# Fitting a nanobody to the helices of a DUF892 protein

How does a binder cover a helical surface where oily side chains lie beside polar and charged ones? Burying the oily groups is favorable, but a polar group stripped of its water needs a new partner. That was the problem posed by our target, a DUF892 family protein from Nitrososphaerota.

The target sequence, possibly a single domain: MTLEEGLELIDNYKKGIEKFLETLPEQSVQLGTEMVKTLTMNAKNEIKNLESIEKALKRPPKYESGLSE

The starting nanobody: EVQLLESGGGEVQPGGSLRLSCAASGFISNTPVMSWYRQAPGKQREWVSYILRDGTINYAESVKGRFTISRDNAKNTLYLQMSSLRAEDTAVYYCAKISYFNYDSNGNPTFAVWGQGTLVTVKP

The two are predicted to dock like this:
Amino acid sequence: MTLEEGLELIDNYKKGIEKFLETLPEQSVQLGTEMVKTLTMNAKNEIKNLESIEKALKRPPKYESGLSE
Amino acid sequence: EVQLLESGGGEVQPGGSLRLSCAASGFISNTPVMSWYRQAPGKQREWVSYILRDGTINYAESVKGRFTISRDNAKNTLYLQMSSLRAEDTAVYYCAKISYFNYDSNGNPTFAVWGQGTLVTVKP
């Protein structure tokens, strides 16, 4: 798997979670408002984690800790 | 498609205990949320407890200290240990698998897969 292929897989997964978030408020009748709140927080954190992984994969190797401040 | 089957329901006296099981036909280890809900006769379905993929657990206020959720990933089974049962706990209990990419039994995308439920009756 190439770096570009890996980044595309992450982007597709992130877009799927974004779609989940867009439609999630409509589910409050079936799931309840507390579950919708929990799912919203979880999905947003997953997106942030994926974005952190994307950022790390795009950085040049060997210099991240010395230059990222 | 993952299917869920609840078991362990029955009749019990007030103060009694039951353990519910939810057997999944597929892996639940990567599921963002596994949850228990319940529906008393004539009432809306209400949330009881969840366990997140990372092991974080939460409970509805009405069951805190009495119910314990747990998960066995190797057996693809979710549990609800119920103690100090009260008449108001009488309901059909449902297991739910909630994830970003679920499909129902008709193949349509959905956010939650539900079991058929197991009846818990706490005698007056």

All the structures and binding effects here were predicted, not measured. Numbering runs sequentially along each chain and follows no antibody scheme. Each variant was built on, and compared with, the best design so far, the incumbent.

## CDR1

We begin with N30G in CDR1. The starting binder could not be placed reliably on the target, so Asn30 had no known partners. Here was the deal with this variant: it was predicted to bind about the same. Placement stayed uncertain, and the mutation was dropped.

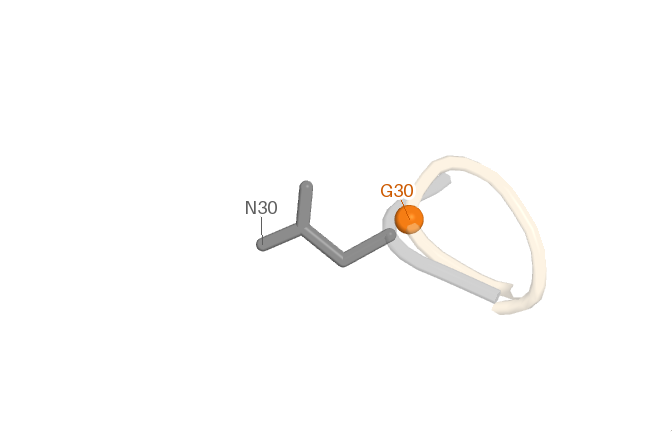
N30G, with the old side chain gray and the new residue orange; target residues, blue elsewhere, are too distant to be drawn. The close-ups each come from a single predicted structure, whose polar contacts are dashed; some don't hold up in repeat predictions, and the text doesn't count them.

P32S replaced the nearby Pro32, whose contacts were likewise unknown. On a quick pass, it seemed neutral for predicted binding. Ser32 found no lasting partner on the target and was not kept.

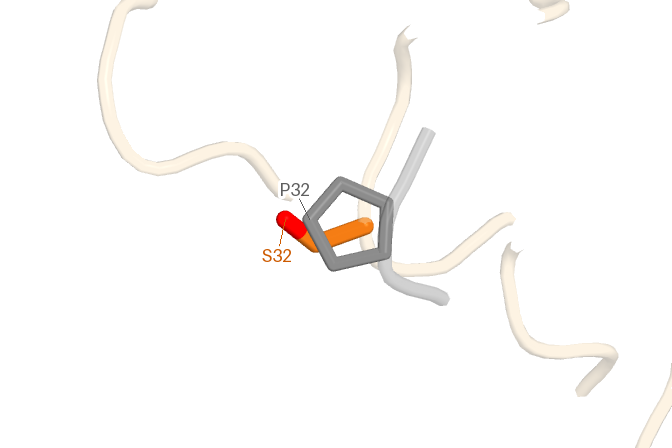
P32S, with no target residue near enough to draw.

S35Y put a large aromatic ring in place of CDR1's Ser35, also of unknown contacts. This form was expected to grip the target less tightly. Crowding was a possible cause, but there was no trustworthy structure to check.

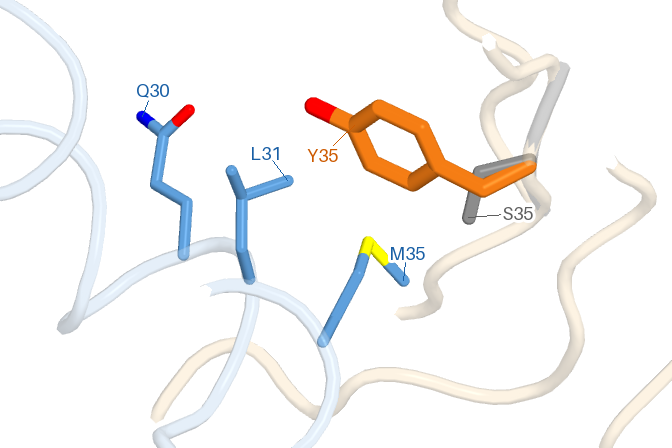
S35Y near target Gln30, Leu31 and Met35, with the old binder laid onto the new pose.

S29T added a methyl group to Ser29, another CDR1 residue without assignable partners. For this variant, the modelled interface bound about as before. Its position remained unresolved, and the start stayed the incumbent.

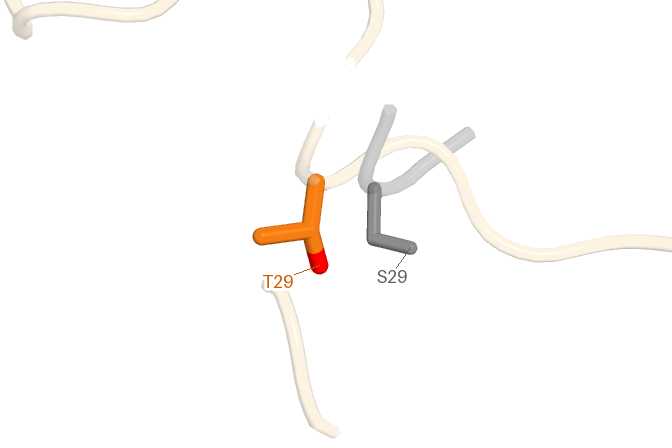
S29T, with no target residue within drawing distance.

## CDR2 and CDR3

L52Q exchanged CDR2's Leu52, its contacts unknown, for a polar amide. The story here was better predicted binding, and this variant became the incumbent. The complex was now well defined, with Gln52 hydrogen-bonded to target Asn42. A leucine side chain cannot make that bond, which plausibly explained the gain.

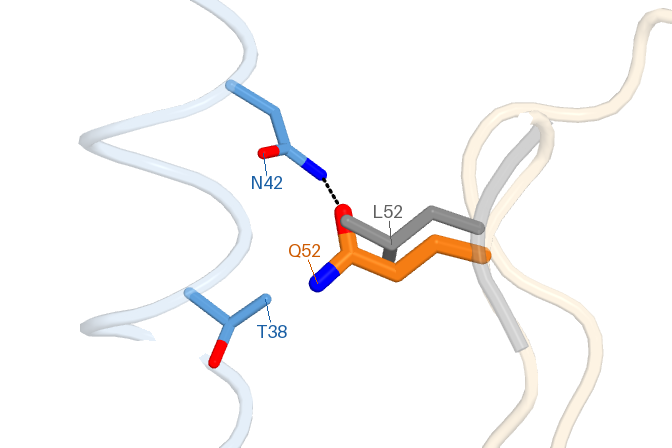
L52Q with target Thr38 and Asn42.

S99R and F101T came together in CDR3, where Ser99 grazed target Phe20 and Phe101 rested against target Tyr13 and Gly16. In brief, the pair seemed to hurt predicted binding. The binder lost its reliable placement. Glycine leaves room on a helix for a ring to lie flat, so removing Phe101 may have been costly, but the bulky, charged arginine could equally have been responsible.

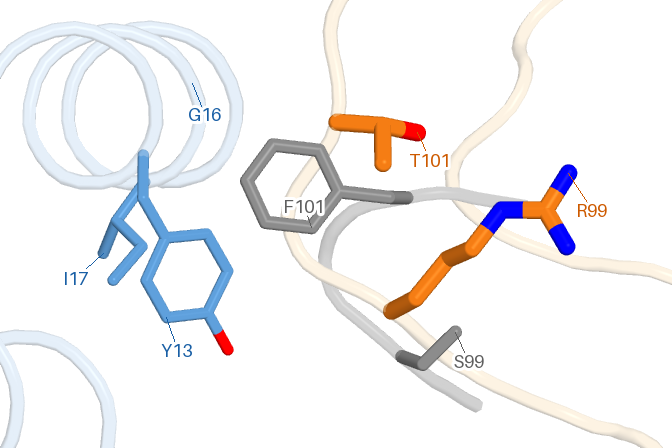
S99R and F101T with target Tyr13, Gly16 and Ile17.

P109L and F111L came further along CDR3. Pro109 had no persistent contact, while Phe111 lay against target Phe20, Thr23 and Gln27. This form was computed to grip about as tightly, and was set aside. Leu109 stayed unengaged, and Leu111 met target Phe20, Leu24 and Gln27, apparently one nonpolar surface standing in for another.

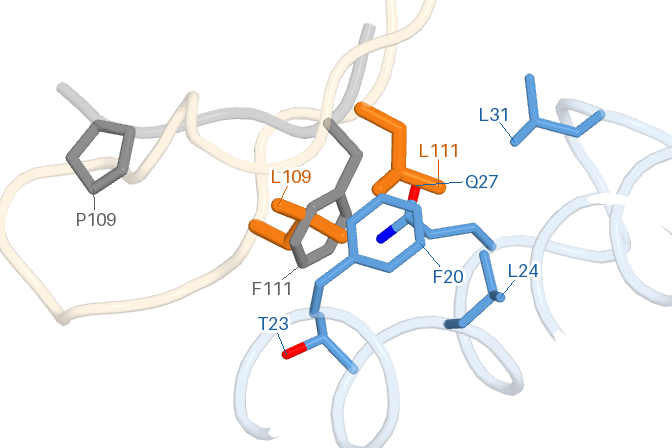
P109L and F111L with target Phe20, Thr23, Leu24, Gln27 and Leu31.

F111Y added a hydroxyl to that same ring over target Phe20, Thr23 and Gln27. For this variant, the predicted interface bound much the same, so the incumbent stayed. Tyr111 kept those neighbors and hydrogen-bonded to Thr23, perhaps only repaying the bonds given up with water.

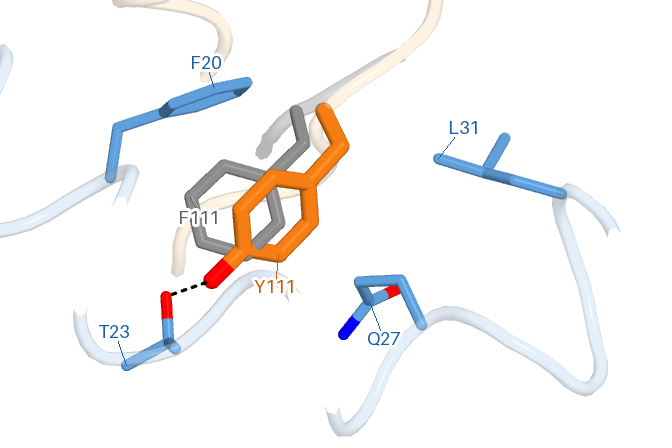
F111Y with target Phe20, Thr23, Gln27 and Leu31.

Back in CDR2, Y50I replaced Tyr50, which pressed against target Met35 and Thr38 and hydrogen-bonded to the latter. The deal this time was worse predicted binding. No dependable arrangement emerged. Aromatic rings pair well with methionine, and the shorter, branched isoleucine probably could not cover the same surface.

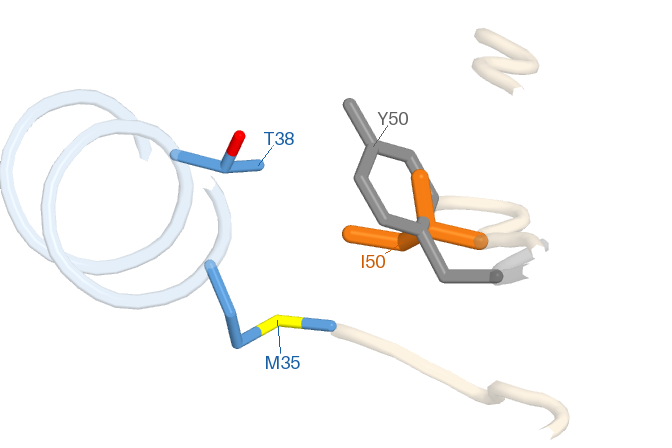
Y50I with target Met35 and Thr38.

P109Y gave the unengaged Pro109 of CDR3 an aromatic replacement. A quick look said it helped predicted binding, and it joined Gln52 in the incumbent. Tyr109 only brushed target Phe20, but binder Tyr100 gained a hydrogen bond to the backbone of target Asn42, and binder Phe101 reached target Ile17. The benefit may have come from reseating the loop.

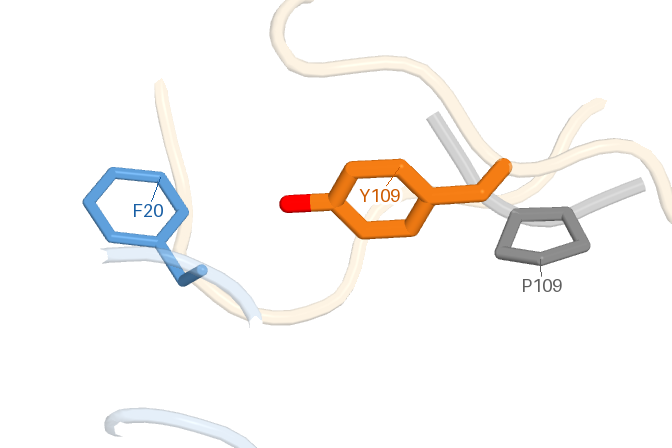
P109Y with target Phe20.

## Across the three loops

N30G was tried on this new background, where Asn30 made no sustained contact. The glycine form was predicted to grip about as tightly and was not retained. Gly30 also stayed clear of the target, and binder Phe101 lost its contact with target Ile17 at no evident cost.

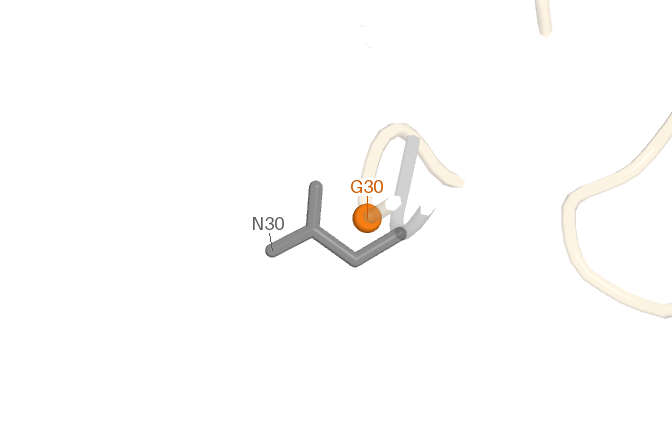
N30G, with no target residue close enough to show.

Q52G and I98V trimmed CDR2 and CDR3 together. Gln52 touched target Thr38 and bonded to Asn42, while Ile98 nestled against target Met35 and Leu39. For this variant, the modelled interface bound worse. The binder's position became uncertain. Losing the amide, shrinking the nonpolar side chain, or both could have been to blame.

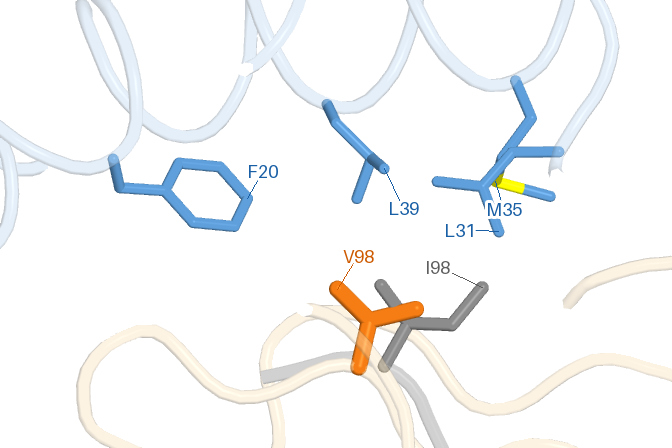
The I98V mutation with target Phe20, Leu31, Met35 and Leu39.

F111L now came alone, with Phe111 covering target Phe20, Thr23, Leu24 and Gln27. Here was the upshot: it was predicted to bind better, and became the incumbent. Leu111 kept the same partners. Binder Ile98 now reached target Phe20, and binder Tyr109 settled against target Lys19 and Phe20, although the Tyr100 backbone bond and the Phe101 contact with Ile17 disappeared. A smaller residue may have let the loop close around Phe20. The earlier, neutral variant with Leu111 lacked Tyr109, which suggests that context mattered.

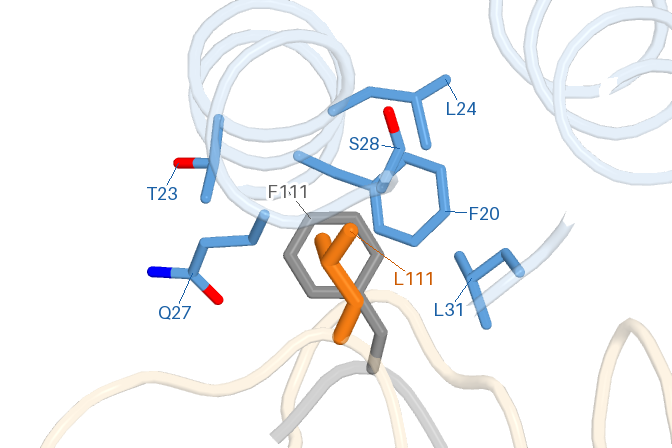
F111L with target Phe20, Thr23, Leu24, Gln27, Ser28 and Leu31.

N30G was then paired with L111P. Asn30 still had no regular partner, and Leu111 lay on target Phe20, Thr23, Leu24 and Gln27. In short, the pair seemed to help predicted binding, and both were carried forward. Pro111 held the same patch, Gly30 remained unengaged, and binder Tyr50 lost its hydrogen bond to target Thr38. Proline may have stiffened CDR3 in a useful shape. Although N30G alone had been neutral, L111P was never tried alone, so the credit belonged to the pair.

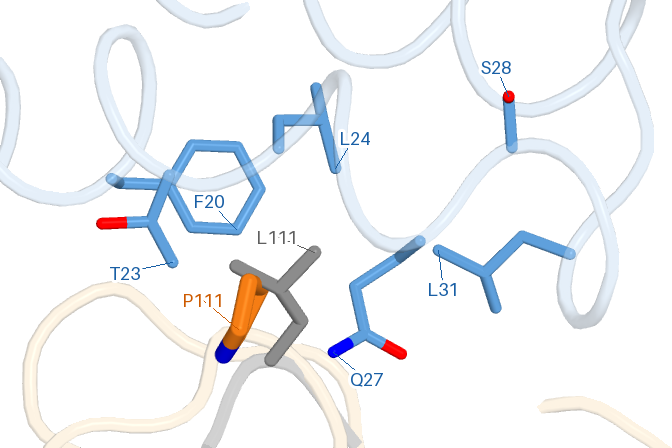
The L111P mutation with target Phe20, Thr23, Leu24, Gln27, Ser28 and Leu31.

## Around target Phe20 and Met35

Y100N shortened CDR3's Tyr100, which lay among target Tyr13, Ile17, Phe20 and Glu46 and hydrogen-bonded to that glutamate. This form was expected to grip far less tightly. Asn100 retained only Phe20. Binder Arg53 lost its salt bridge to target Glu46, and binder Ile98 and Phe101 parted from target Phe20 and Gly16, respectively. Renewed contacts from binder Tyr50 and Gln52 to target Thr38 did not compensate. The tyrosine probably served as an anchor that also positioned its neighbors.

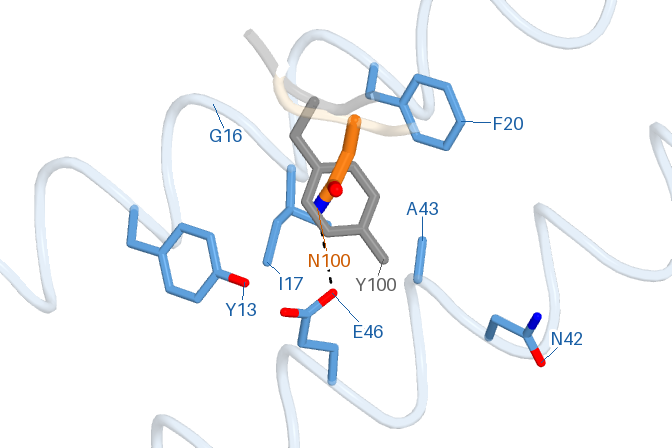
Y100N with target residues including Tyr13, Ile17, Phe20 and Glu46.

S35D introduced a charge at CDR1's Ser35, which lightly touched target Met35. For this variant, the computed interface bound far worse. No reliable complex was obtained, but burying a carboxylate beside methionine would likely be expensive. Taken with the tyrosine result, this suggested a place for something small and uncharged.

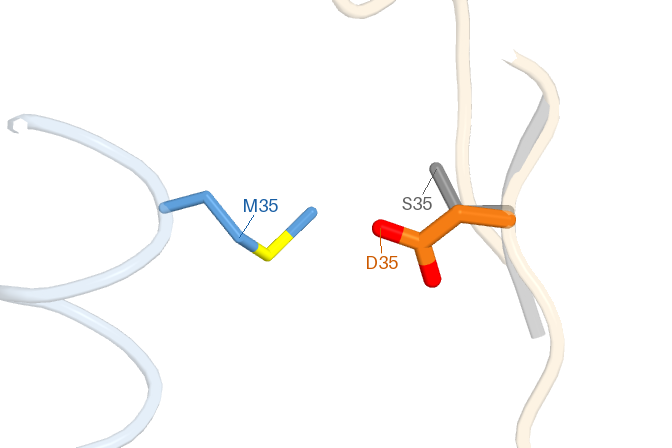
S35D beside target Met35, with the variant laid onto the earlier design's pose.

Y109E replaced the CDR3 ring lying across target Lys19, Phe20 and Thr23. So here was the deal: predicted binding was far worse. Glu109 formed a salt bridge with Lys19, and binder Tyr50 regained its bond to target Thr38. However, the ring's packing vanished, as did the links from binder Arg53 to target Glu46 and binder Ile98 to target Phe20. An ion pair was apparently a poor trade for that coverage.

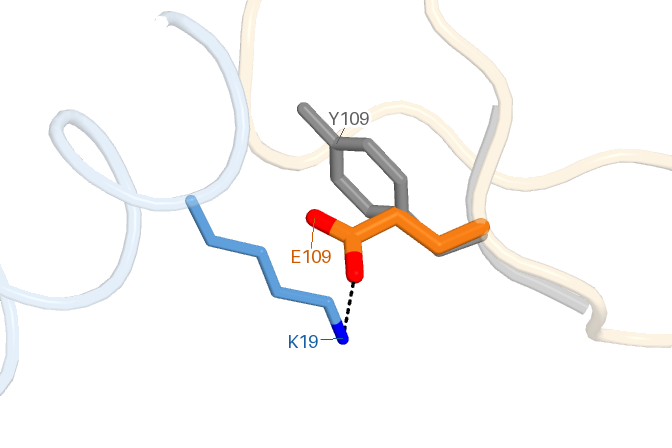
Y109E with target Lys19, the old binder laid onto the new pose.

## The whole interface

The best design carried N30G, L52Q, P109Y and F111P. It was predicted to bind far better than the start, with a confidently modelled interface.

Its sequence: EVQLLESGGGEVQPGGSLRLSCAASGFISGTPVMSWYRQAPGKQREWVSYIQRDGTINYAESVKGRFTISRDNAKNTLYLQMSSLRAEDTAVYYCAKISYFNYDSNGNYTPAVWGQGTLVTVKP

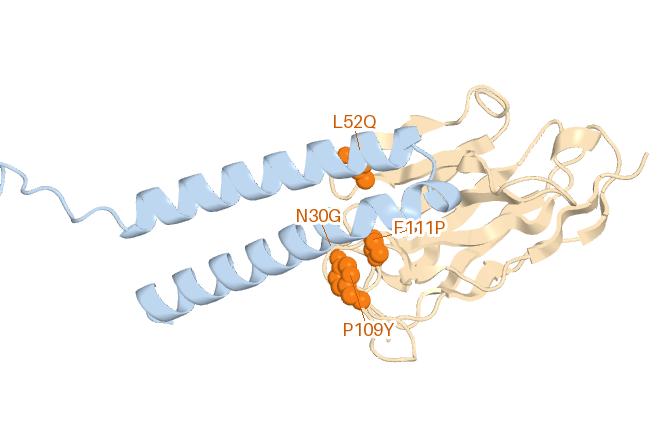
The final complex, with the target pale blue, the binder pale orange and side chains differing from the start as orange spheres.

So what did this target want? The predictions favored a CDR3 that surrounded target Phe20 with nonpolar surface: Ile98, tyrosines at 100 and 109, and a compact residue at 111, proline in the best design. Tyr100 also bonded to target Glu46, while the Phe101 ring covered target Tyr13 and Gly16.

In CDR2, they favored aromatic Tyr50 against target Met35, and glutamine over leucine at 52, although its bond to target Asn42 was not among the final contacts. Several binder residues were never varied but completed the modelled interface. Arg53 paired with target Glu46, Val33 met target Leu39, and framework Tyr37, Trp47 and Trp114 together covered target Gln30, Leu31 and Met35.

The predictions argued against bulk or negative charge at binder position 35, and against giving up the rings at 50, 100 or 109. An extra hydrogen bond or salt bridge did not guarantee better predicted binding, least of all when packing around target Phe20 was lost in exchange.